Student: The target is a DUF6916 family protein from Undibacterium: MLTMTLPTHPIFLTCINHIFQVQAAANNPIALKLTSVSELRESPASSPTHPIAHFSLIFESDQQEALPQQIYRFDNPTTGLFDMFIVPIGPDPVSRQMRYQAIFN

The starting design is a 65-residue minibinder: MISLDELVQIIIKRFKELKAKNPGLSDAEKRDMLYTVIFDKARIEGHEPDDALIGMKPHRKKLLQ

This is the structural model for those sequences.
């Protein structure tokens, strides 16, 4: 049985500054803005027989309380639905909004 | 600052907890979650993410089973 397909690095690049609706089980959906997509980089743990590349996503929220680190369901018109584990990494020094990070590989 | 070996053990412990709480994750979801934990714990403990990735290399296959 297939799970949802994860979006790709080029797709995320088109979504910078776009809003993702994030399903929190106990509350209404929360809006997170994708503010950063890093370059796709070969992992230092990569090998010719097990190539690994990864990139980092940063999202921002206007909510001051941190979302707990867990898997959430994300929805966006371009990416569709997908599940992703995010962690809070502290407020942005310029925008003051809480930031969240996920690593894709 | 904790040693890299101590950081690796913290990551392993946390990832096993998360995996137990989230049964049924796809292989891709598990890999992404592991890497996100690695980056998070490295940042918190003051280690470079690349060093943590290298330190985790011997454990990756078993953890992702």
């Amino acid at each position: 049985m297939l799970t949802m397909t994860l979006p790709t690095h080029p797709i995320f690049l088109t979504c910078i500054n776009h809003i993702f609706q994030v399903q929190a089980a106990a509350n209404n959906p929360i809006a997170l803005k994708l503010t950063s997509v890093s370059e796709l980089r070969e992992s230092p743990a990569s090998s010719p027989t097990h190539p690994i590349a990864h990139f980092s996503l940063i999202f921002e929220s206007d909510q001051q309380e941190a979302l707990p680190q867990q898997i959430y369901r994300f929805d966006n018109p371009t990416t569709g639905l997908f599940d992703m584990f995010i962690v809070p990494i502290g407020p942005d020094p310029v925008s003051r909004q809480m930031r969240y990070q996920a690593i894709f590989n | 600052m904790i040693s890299l070996d101590e950081l690796v053990q913290i990551i392993i412990k946390r990832f096993k907890e998360l995996k137990a709480k989230n049964p049924g994750l796809s292989d891709a979801e598990k890999r992404d979650m592991l890497y996100t934990v690695i980056f998070d714990k490295a940042r918190i403990e003051g280690h470079e993410p690349d060093d943590a990735l290298i330190g985790m290399k011997p454990h990756r296959k078993k953890l992702l089973q």

Where do they meet?

Tutor: The binder's second helix lies across target strands bearing F85, V87 and I103. Its first helix reaches target Q69 and F85, and its third meets the target loop at P44 and A45. Every structure and binding effect here is a computer prediction, with nothing measured. The starting design is the current lead until another beats it.

Student: Tell me whether R14→K/Y35→V/L53→I affects binding.

Tutor: It doesn't appear to in the prediction, so the lead stays. K14 gives up arginine's hydrogen bond to target Q69. The smaller V35 loses target I52 but keeps I103 and N105, while I53 adds target A45 to its P44 contact.

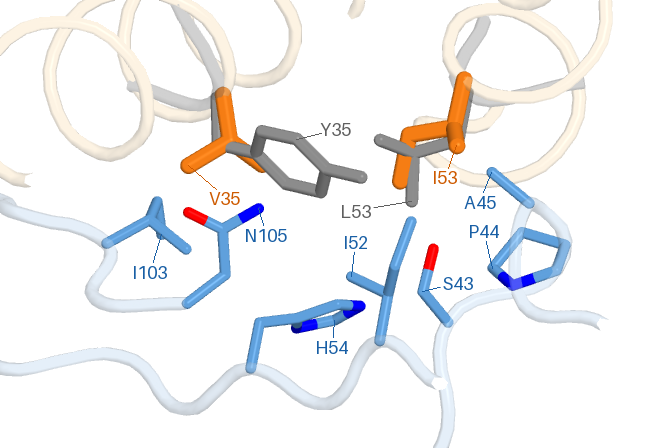
Y35→V and L53→I near target I103, N105 and P44, with old side chains gray, new ones orange and target residues blue. Only one of the repeated predictions is pictured each time, with dashes for its possible hydrogen bonds; the discussion ignores those that don't recur across predictions.

Student: Does R14→H/F39→K/R60→Y weaken or strengthen binding?

Tutor: It is predicted to weaken it greatly, leaving no reliable bound structure. In the lead, R14 bonds to target Q69, R60 only grazes the target, and F39 rests against target H54 and I103. Replacing that ring with a charge may be costly, but the changes can't be separated.

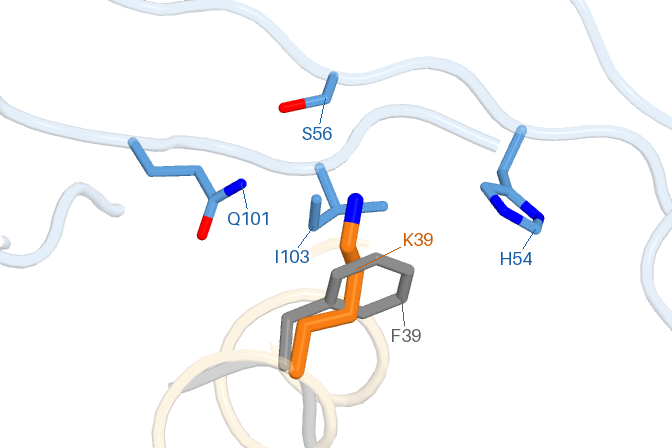
F39→K, laid onto the earlier design's pose, near target H54 and I103.

Student: After E29→Y/F39→I/L53→S, does the binder attach better?

Tutor: No, far less well in the model, which can't place it confidently. The design removes E29's negative charge beside target D83, but also loses the F39 ring and the leucine against target P44. Isoleucine is hydrophobic, yet its branched shape may be a poor substitute for a flat ring.

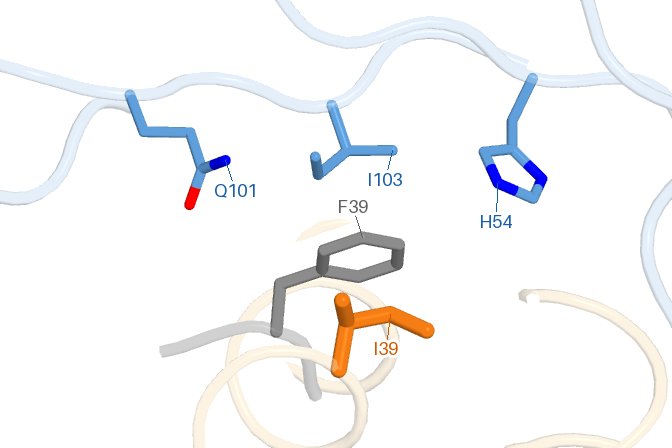
F39→I, overlaid on the earlier pose, near target H54 and I103.

Student: Say whether V37→I/L53→F/I54→S raises binding.

Tutor: It doesn't; predicted binding falls sharply. I37 and F53 still meet target F85 and P44 respectively, but S54 lets go of P44. Binder R31 also loses its backbone hydrogen bond to target N105, and binder K57 leaves target A45. A looser hold on the loop may contribute.

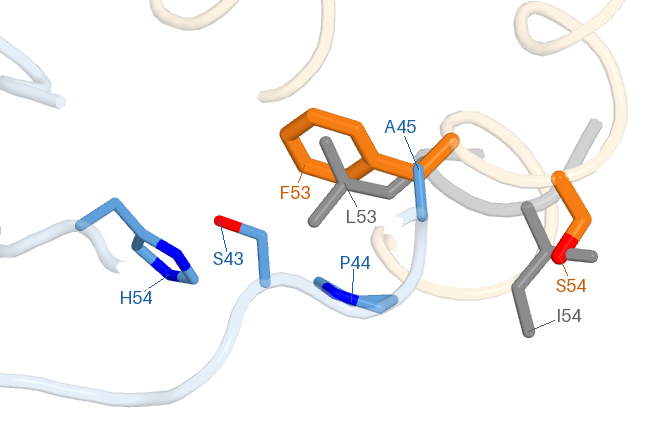
L53→F and I54→S beside target P44 and A45.

Student: Does R14→K/R31→A/F39→I improve binding?

Tutor: No, it makes predicted binding much worse, with no dependable placement. In the lead, these positions touch target Q69, N105, and H54 with I103, respectively. K14 has already appeared in a neutral design, so suspicion falls more on the other two.

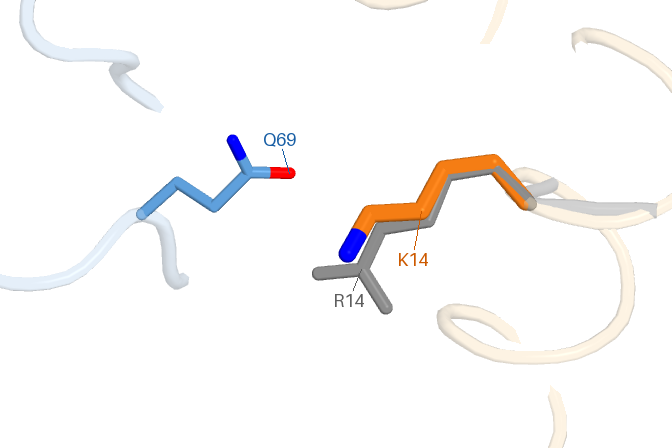
R14→K, overlaid on the earlier pose, beside target Q69.

Student: Rate Q9→E/R14→E/E29→L as positive, negative or null for affinity.

Tutor: Positive, the model suggests, and this becomes the current lead. Where E29 sat near the like charge of target D83, L29 nestles against target I71, D83 and M84. Trading repulsion for hydrophobic contact is a plausible explanation, though it isn't isolated. E14 keeps the Q69 hydrogen bond, position 9 stays clear of the target, and binder R31 loses its backbone bond to N105.

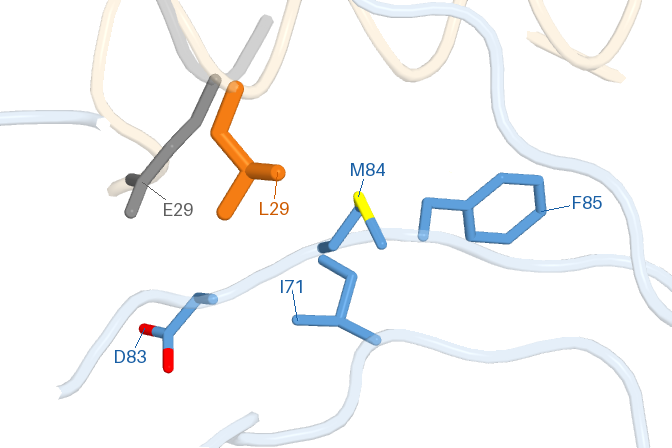
E29→L beside target I71, D83 and M84.

Student: Tell me whether L25→W/D32→G/T36→S affects binding.

Tutor: It seems to: predicted binding weakens drastically, and no trustworthy complex emerges. Tryptophan adds bulk where L25 touched target I71. Glycine, a poor helix former, removes the side chain that met target F104 and N105. Serine lacks the methyl group of T36, which lay against target F85 and V87. Any of these could matter.

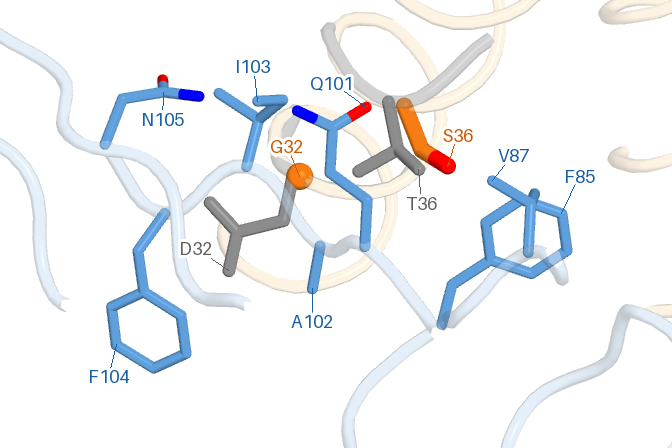
T36→S and D32→G, overlaid on the earlier pose, near target F85, V87, F104 and N105.

Student: Does E14→S/L18→Y/D32→N weaken or strengthen binding?

Tutor: Neither; the prediction is steady, and the lead stays. S14 loses target Q69, but Y18 bonds to it while keeping the F85 contact. N32 trades aspartate's F104 and N105 contacts for hydrogen bonds to the target backbone at F85 and I103. Gains and losses may cancel.

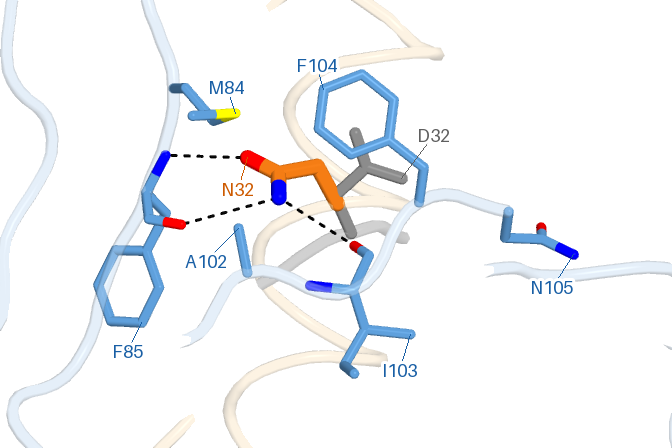
D32→N near target F85, I103 and N105.

Student: After T36→I/D40→N/R60→K, does the binder attach better?

Tutor: No, it is expected to attach far less well, and its placement is uncertain. D40 touched target V87, and R60 hardly reached the target. T36 hydrogen-bonded to the backbone of target I103, which isoleucine's side chain cannot do. Serine could, yet its design also fares badly, so threonine's shape may matter too.

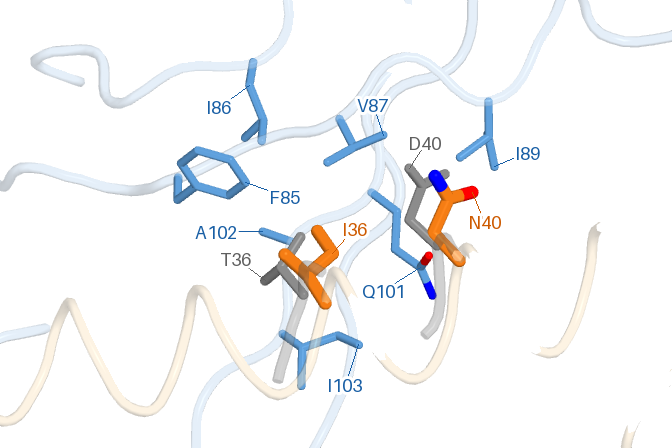
T36→I and D40→N near target F85, V87 and I103.

Student: Say whether D32→F/F39→I/K57→N raises binding.

Tutor: It doesn't; computed binding drops steeply, without a credible bound arrangement. F32 cannot make aspartate's side-chain hydrogen bonds to target N105, and N57 shortens the lysine that reached target A45. I39 again replaces the ring, so position 32 can't be singled out.

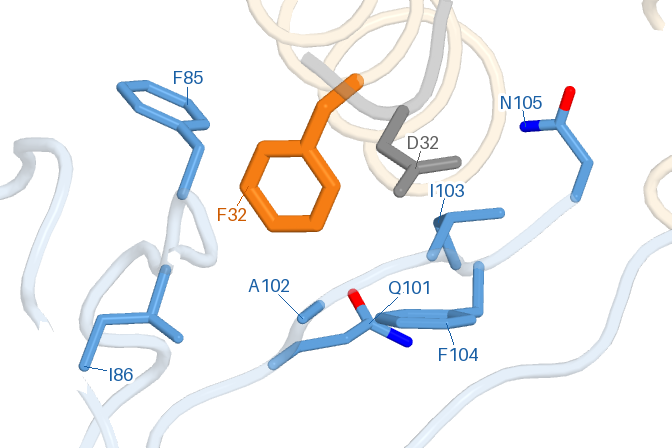
D32→F, overlaid on the earlier pose, near target F85, F104 and N105.

Student: Does L29→F/M33→S/I54→M improve binding?

Tutor: No, it is predicted to be much worse. F29 adds target F85 to leucine's contacts, S33 still touches F85, and M54 reaches target A45 as well as P44. Binder D32 loses a hydrogen bond to target N105, but binder R31 and Y35 each gain one, so the contacts don't explain the drop. Serine may cover F85 less well than methionine.

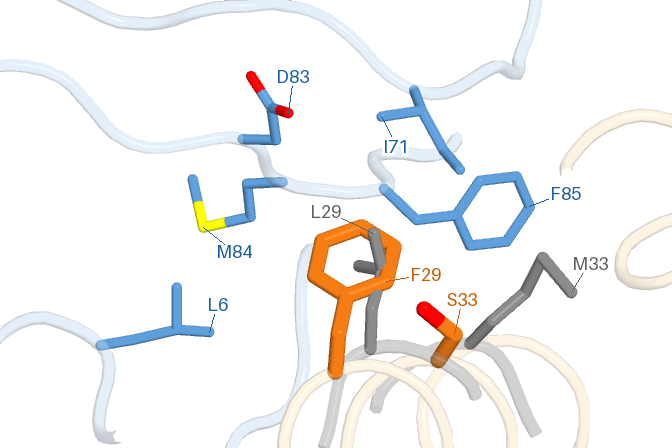
L29→F and M33→S near target I71, M84 and F85.

Student: Rate D32→Q/I54→E/R60→E for affinity.

Tutor: Most likely positive, by prediction, and this becomes the current lead. The longer Q32 gives up target N105 but lies against L6, F85 and F104, and bonds to the F85 backbone. E54 shifts from target P44 to A45. Unlike the arginine, E60 touches and hydrogen-bonds to target H50. Binder D50 also gains a bond to target S43, while binder L53 leaves P44. The credit belongs to the set.

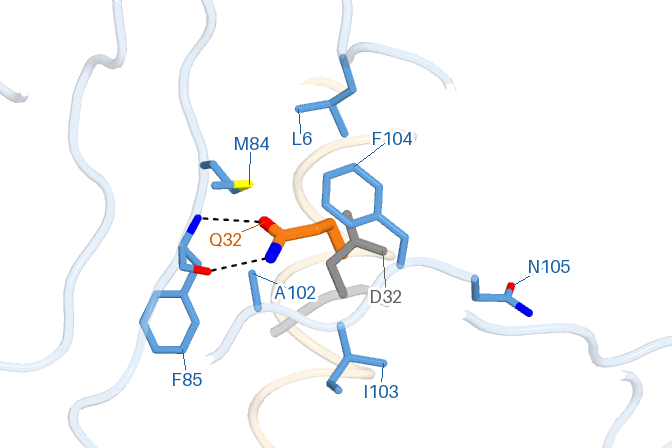
D32→Q among target L6, F85 and F104.

Student: Tell me whether F39→W/E54→K/K57→S affects binding.

Tutor: It seems to: modelled binding weakens. W39 keeps target H54 and I103, but K54 leaves target A45 and only brushes P44. S57 loses lysine's bond to the A45 backbone and its contacts with target H50 and I52, and binder E60 leaves H50 too. The loss may therefore lie along the third helix.

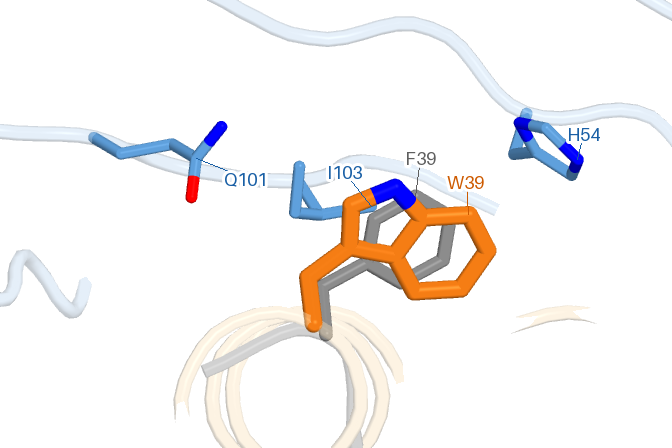
F39→W against target H54 and I103.

Student: Does L18→F/R31→N/E60→Y weaken or strengthen binding?

Tutor: Neither; computed binding holds, and the lead stays. F18 adds target Q69 to its F85 contact, though binder E14 loses its bond to Q69. N31 bonds to target N105 through the backbone instead. Y60 loses the hydrogen bond to target H50 but lies against H50 and I52, which may compensate.

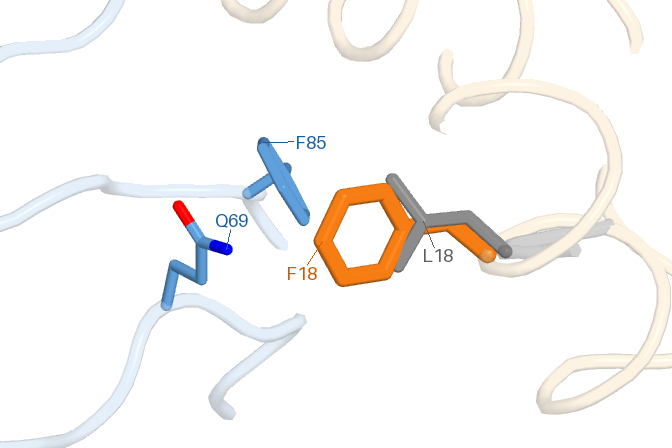
L18→F beside target Q69 and F85.

Student: After E14→R/E54→A/E60→M, does the binder attach better?

Tutor: No, about as before in the model, so nothing is carried forward. R14 bonds to target Q69 just as glutamate did, A54 only skims target A45, and M60 touches target H50 without a hydrogen bond. None of these glutamates looks indispensable.

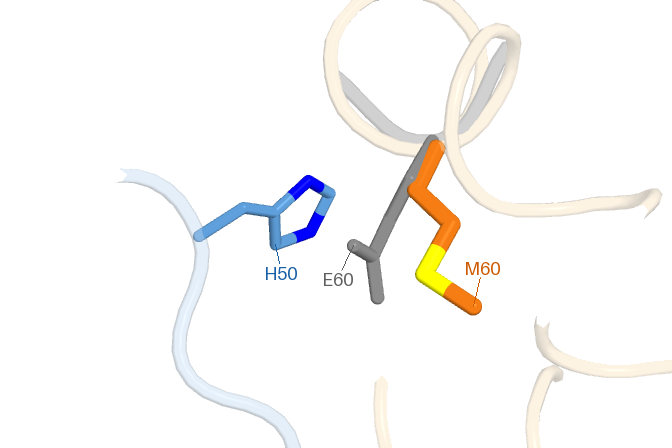
E60→M beside target H50.

Student: Say whether E45→H/E48→D/D51→E raises binding.

Tutor: It doesn't; predicted binding is flat, and the lead stays. These binder positions have no lasting contact with the target before or after, which probably explains it.

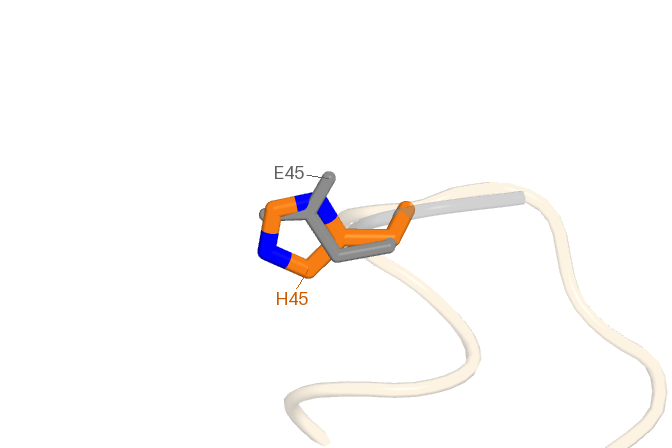
E45→H, with no target residue close enough to draw.

Student: Does L25→E/F39→E/D50→N improve binding?

Tutor: No, it makes predicted binding worse. E25 still touches target I71 but brings a negative charge near D83. E39 hydrogen-bonds to target H54 and keeps I103, though without a ring's broad surface. N50 loses aspartate's salt bridge to target R41 and its bond to S43. Both the new repulsion and the lost charge pair could contribute.

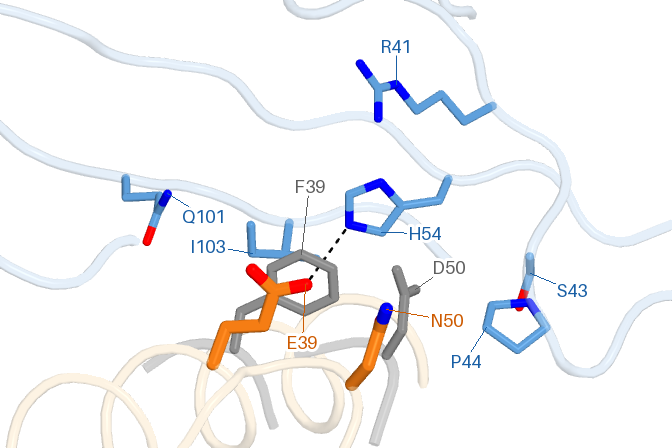
F39→E and D50→N near target H54, I103, R41 and S43.

Student: Rate Q32→N/D40→I/E60→N for affinity.

Tutor: Most likely strongly negative, the model says. N32 loses target L6, though it adds a bond to the I103 backbone. I40 adds target Q101 to its V87 contact, and N60 lets go of target H50. Binder L29 and M33 also leave target I71, and binder R43 leaves I89, so the second helix may sit less snugly.

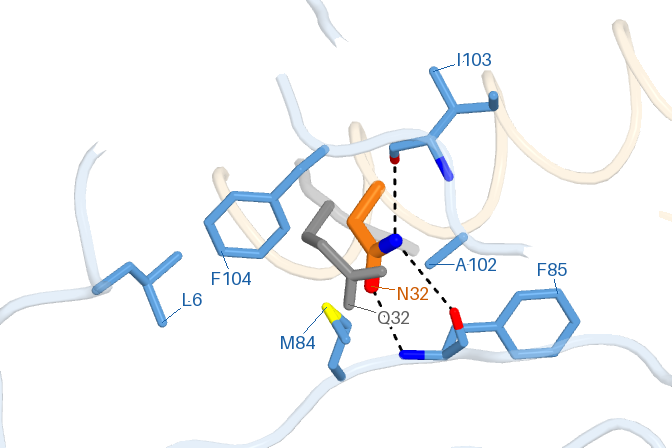
Q32→N near target L6, F85 and I103.

Student: Tell me whether V37→T/F39→Q/K57→S affects binding.

Tutor: It seems to: predicted binding weakens. The more polar T37 scarcely reaches target F85, and Q39 keeps target I103 but loses H54. S57 again gives up target A45, H50 and I52, and binder E60 again loses its bond to H50.

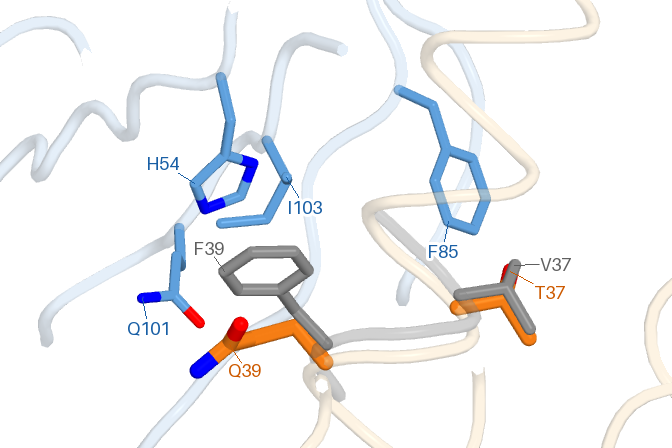
F39→Q and V37→T near target H54, I103 and F85.

Student: Which design is best overall?

Tutor: The one carrying Q9→E/R14→E/E29→L/D32→Q/I54→E/R60→E. It is predicted to bind far better than the start, with a confidently modelled interface: MISLDELVEIIIKEFKELKAKNPGLSDALKRQMLYTVIFDKARIEGHEPDDALEGMKPHEKKLLQ

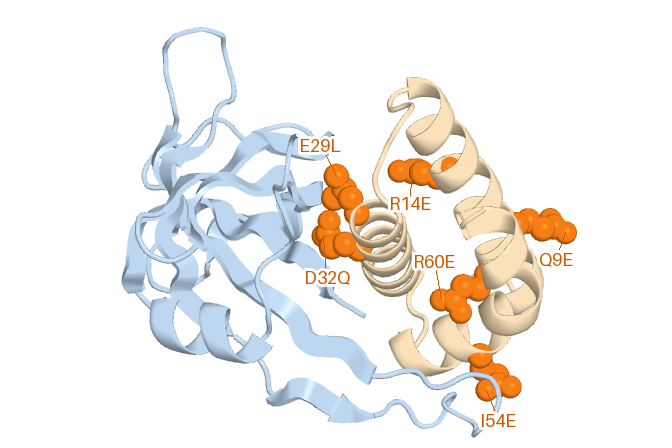
The final complex, with the target pale blue, the binder pale orange and side chains that differ from the start as orange spheres.

Student: What does this target want from a binder?

Tutor: Since the changes come in groups, single-position preferences are inferences. The predictions favor a second helix that covers target I71, F85, V87 and I103 with hydrophobic side chains: L29, M33, V37 and F39. They also favor amides or hydroxyls that can reach the target's backbone, as binder Q32 and T36 do. On the third helix, they favor an acidic D50 facing target R41, a long K57 along A45, H50 and I52, and a side chain at 60 that reaches H50. Binder positions 14, 18 and 54 look more forgiving.

They argue against negative charge near target D83, against shortening binder M33 or K57, and against replacing T36 or F39, since every design that replaces either is predicted to bind less well.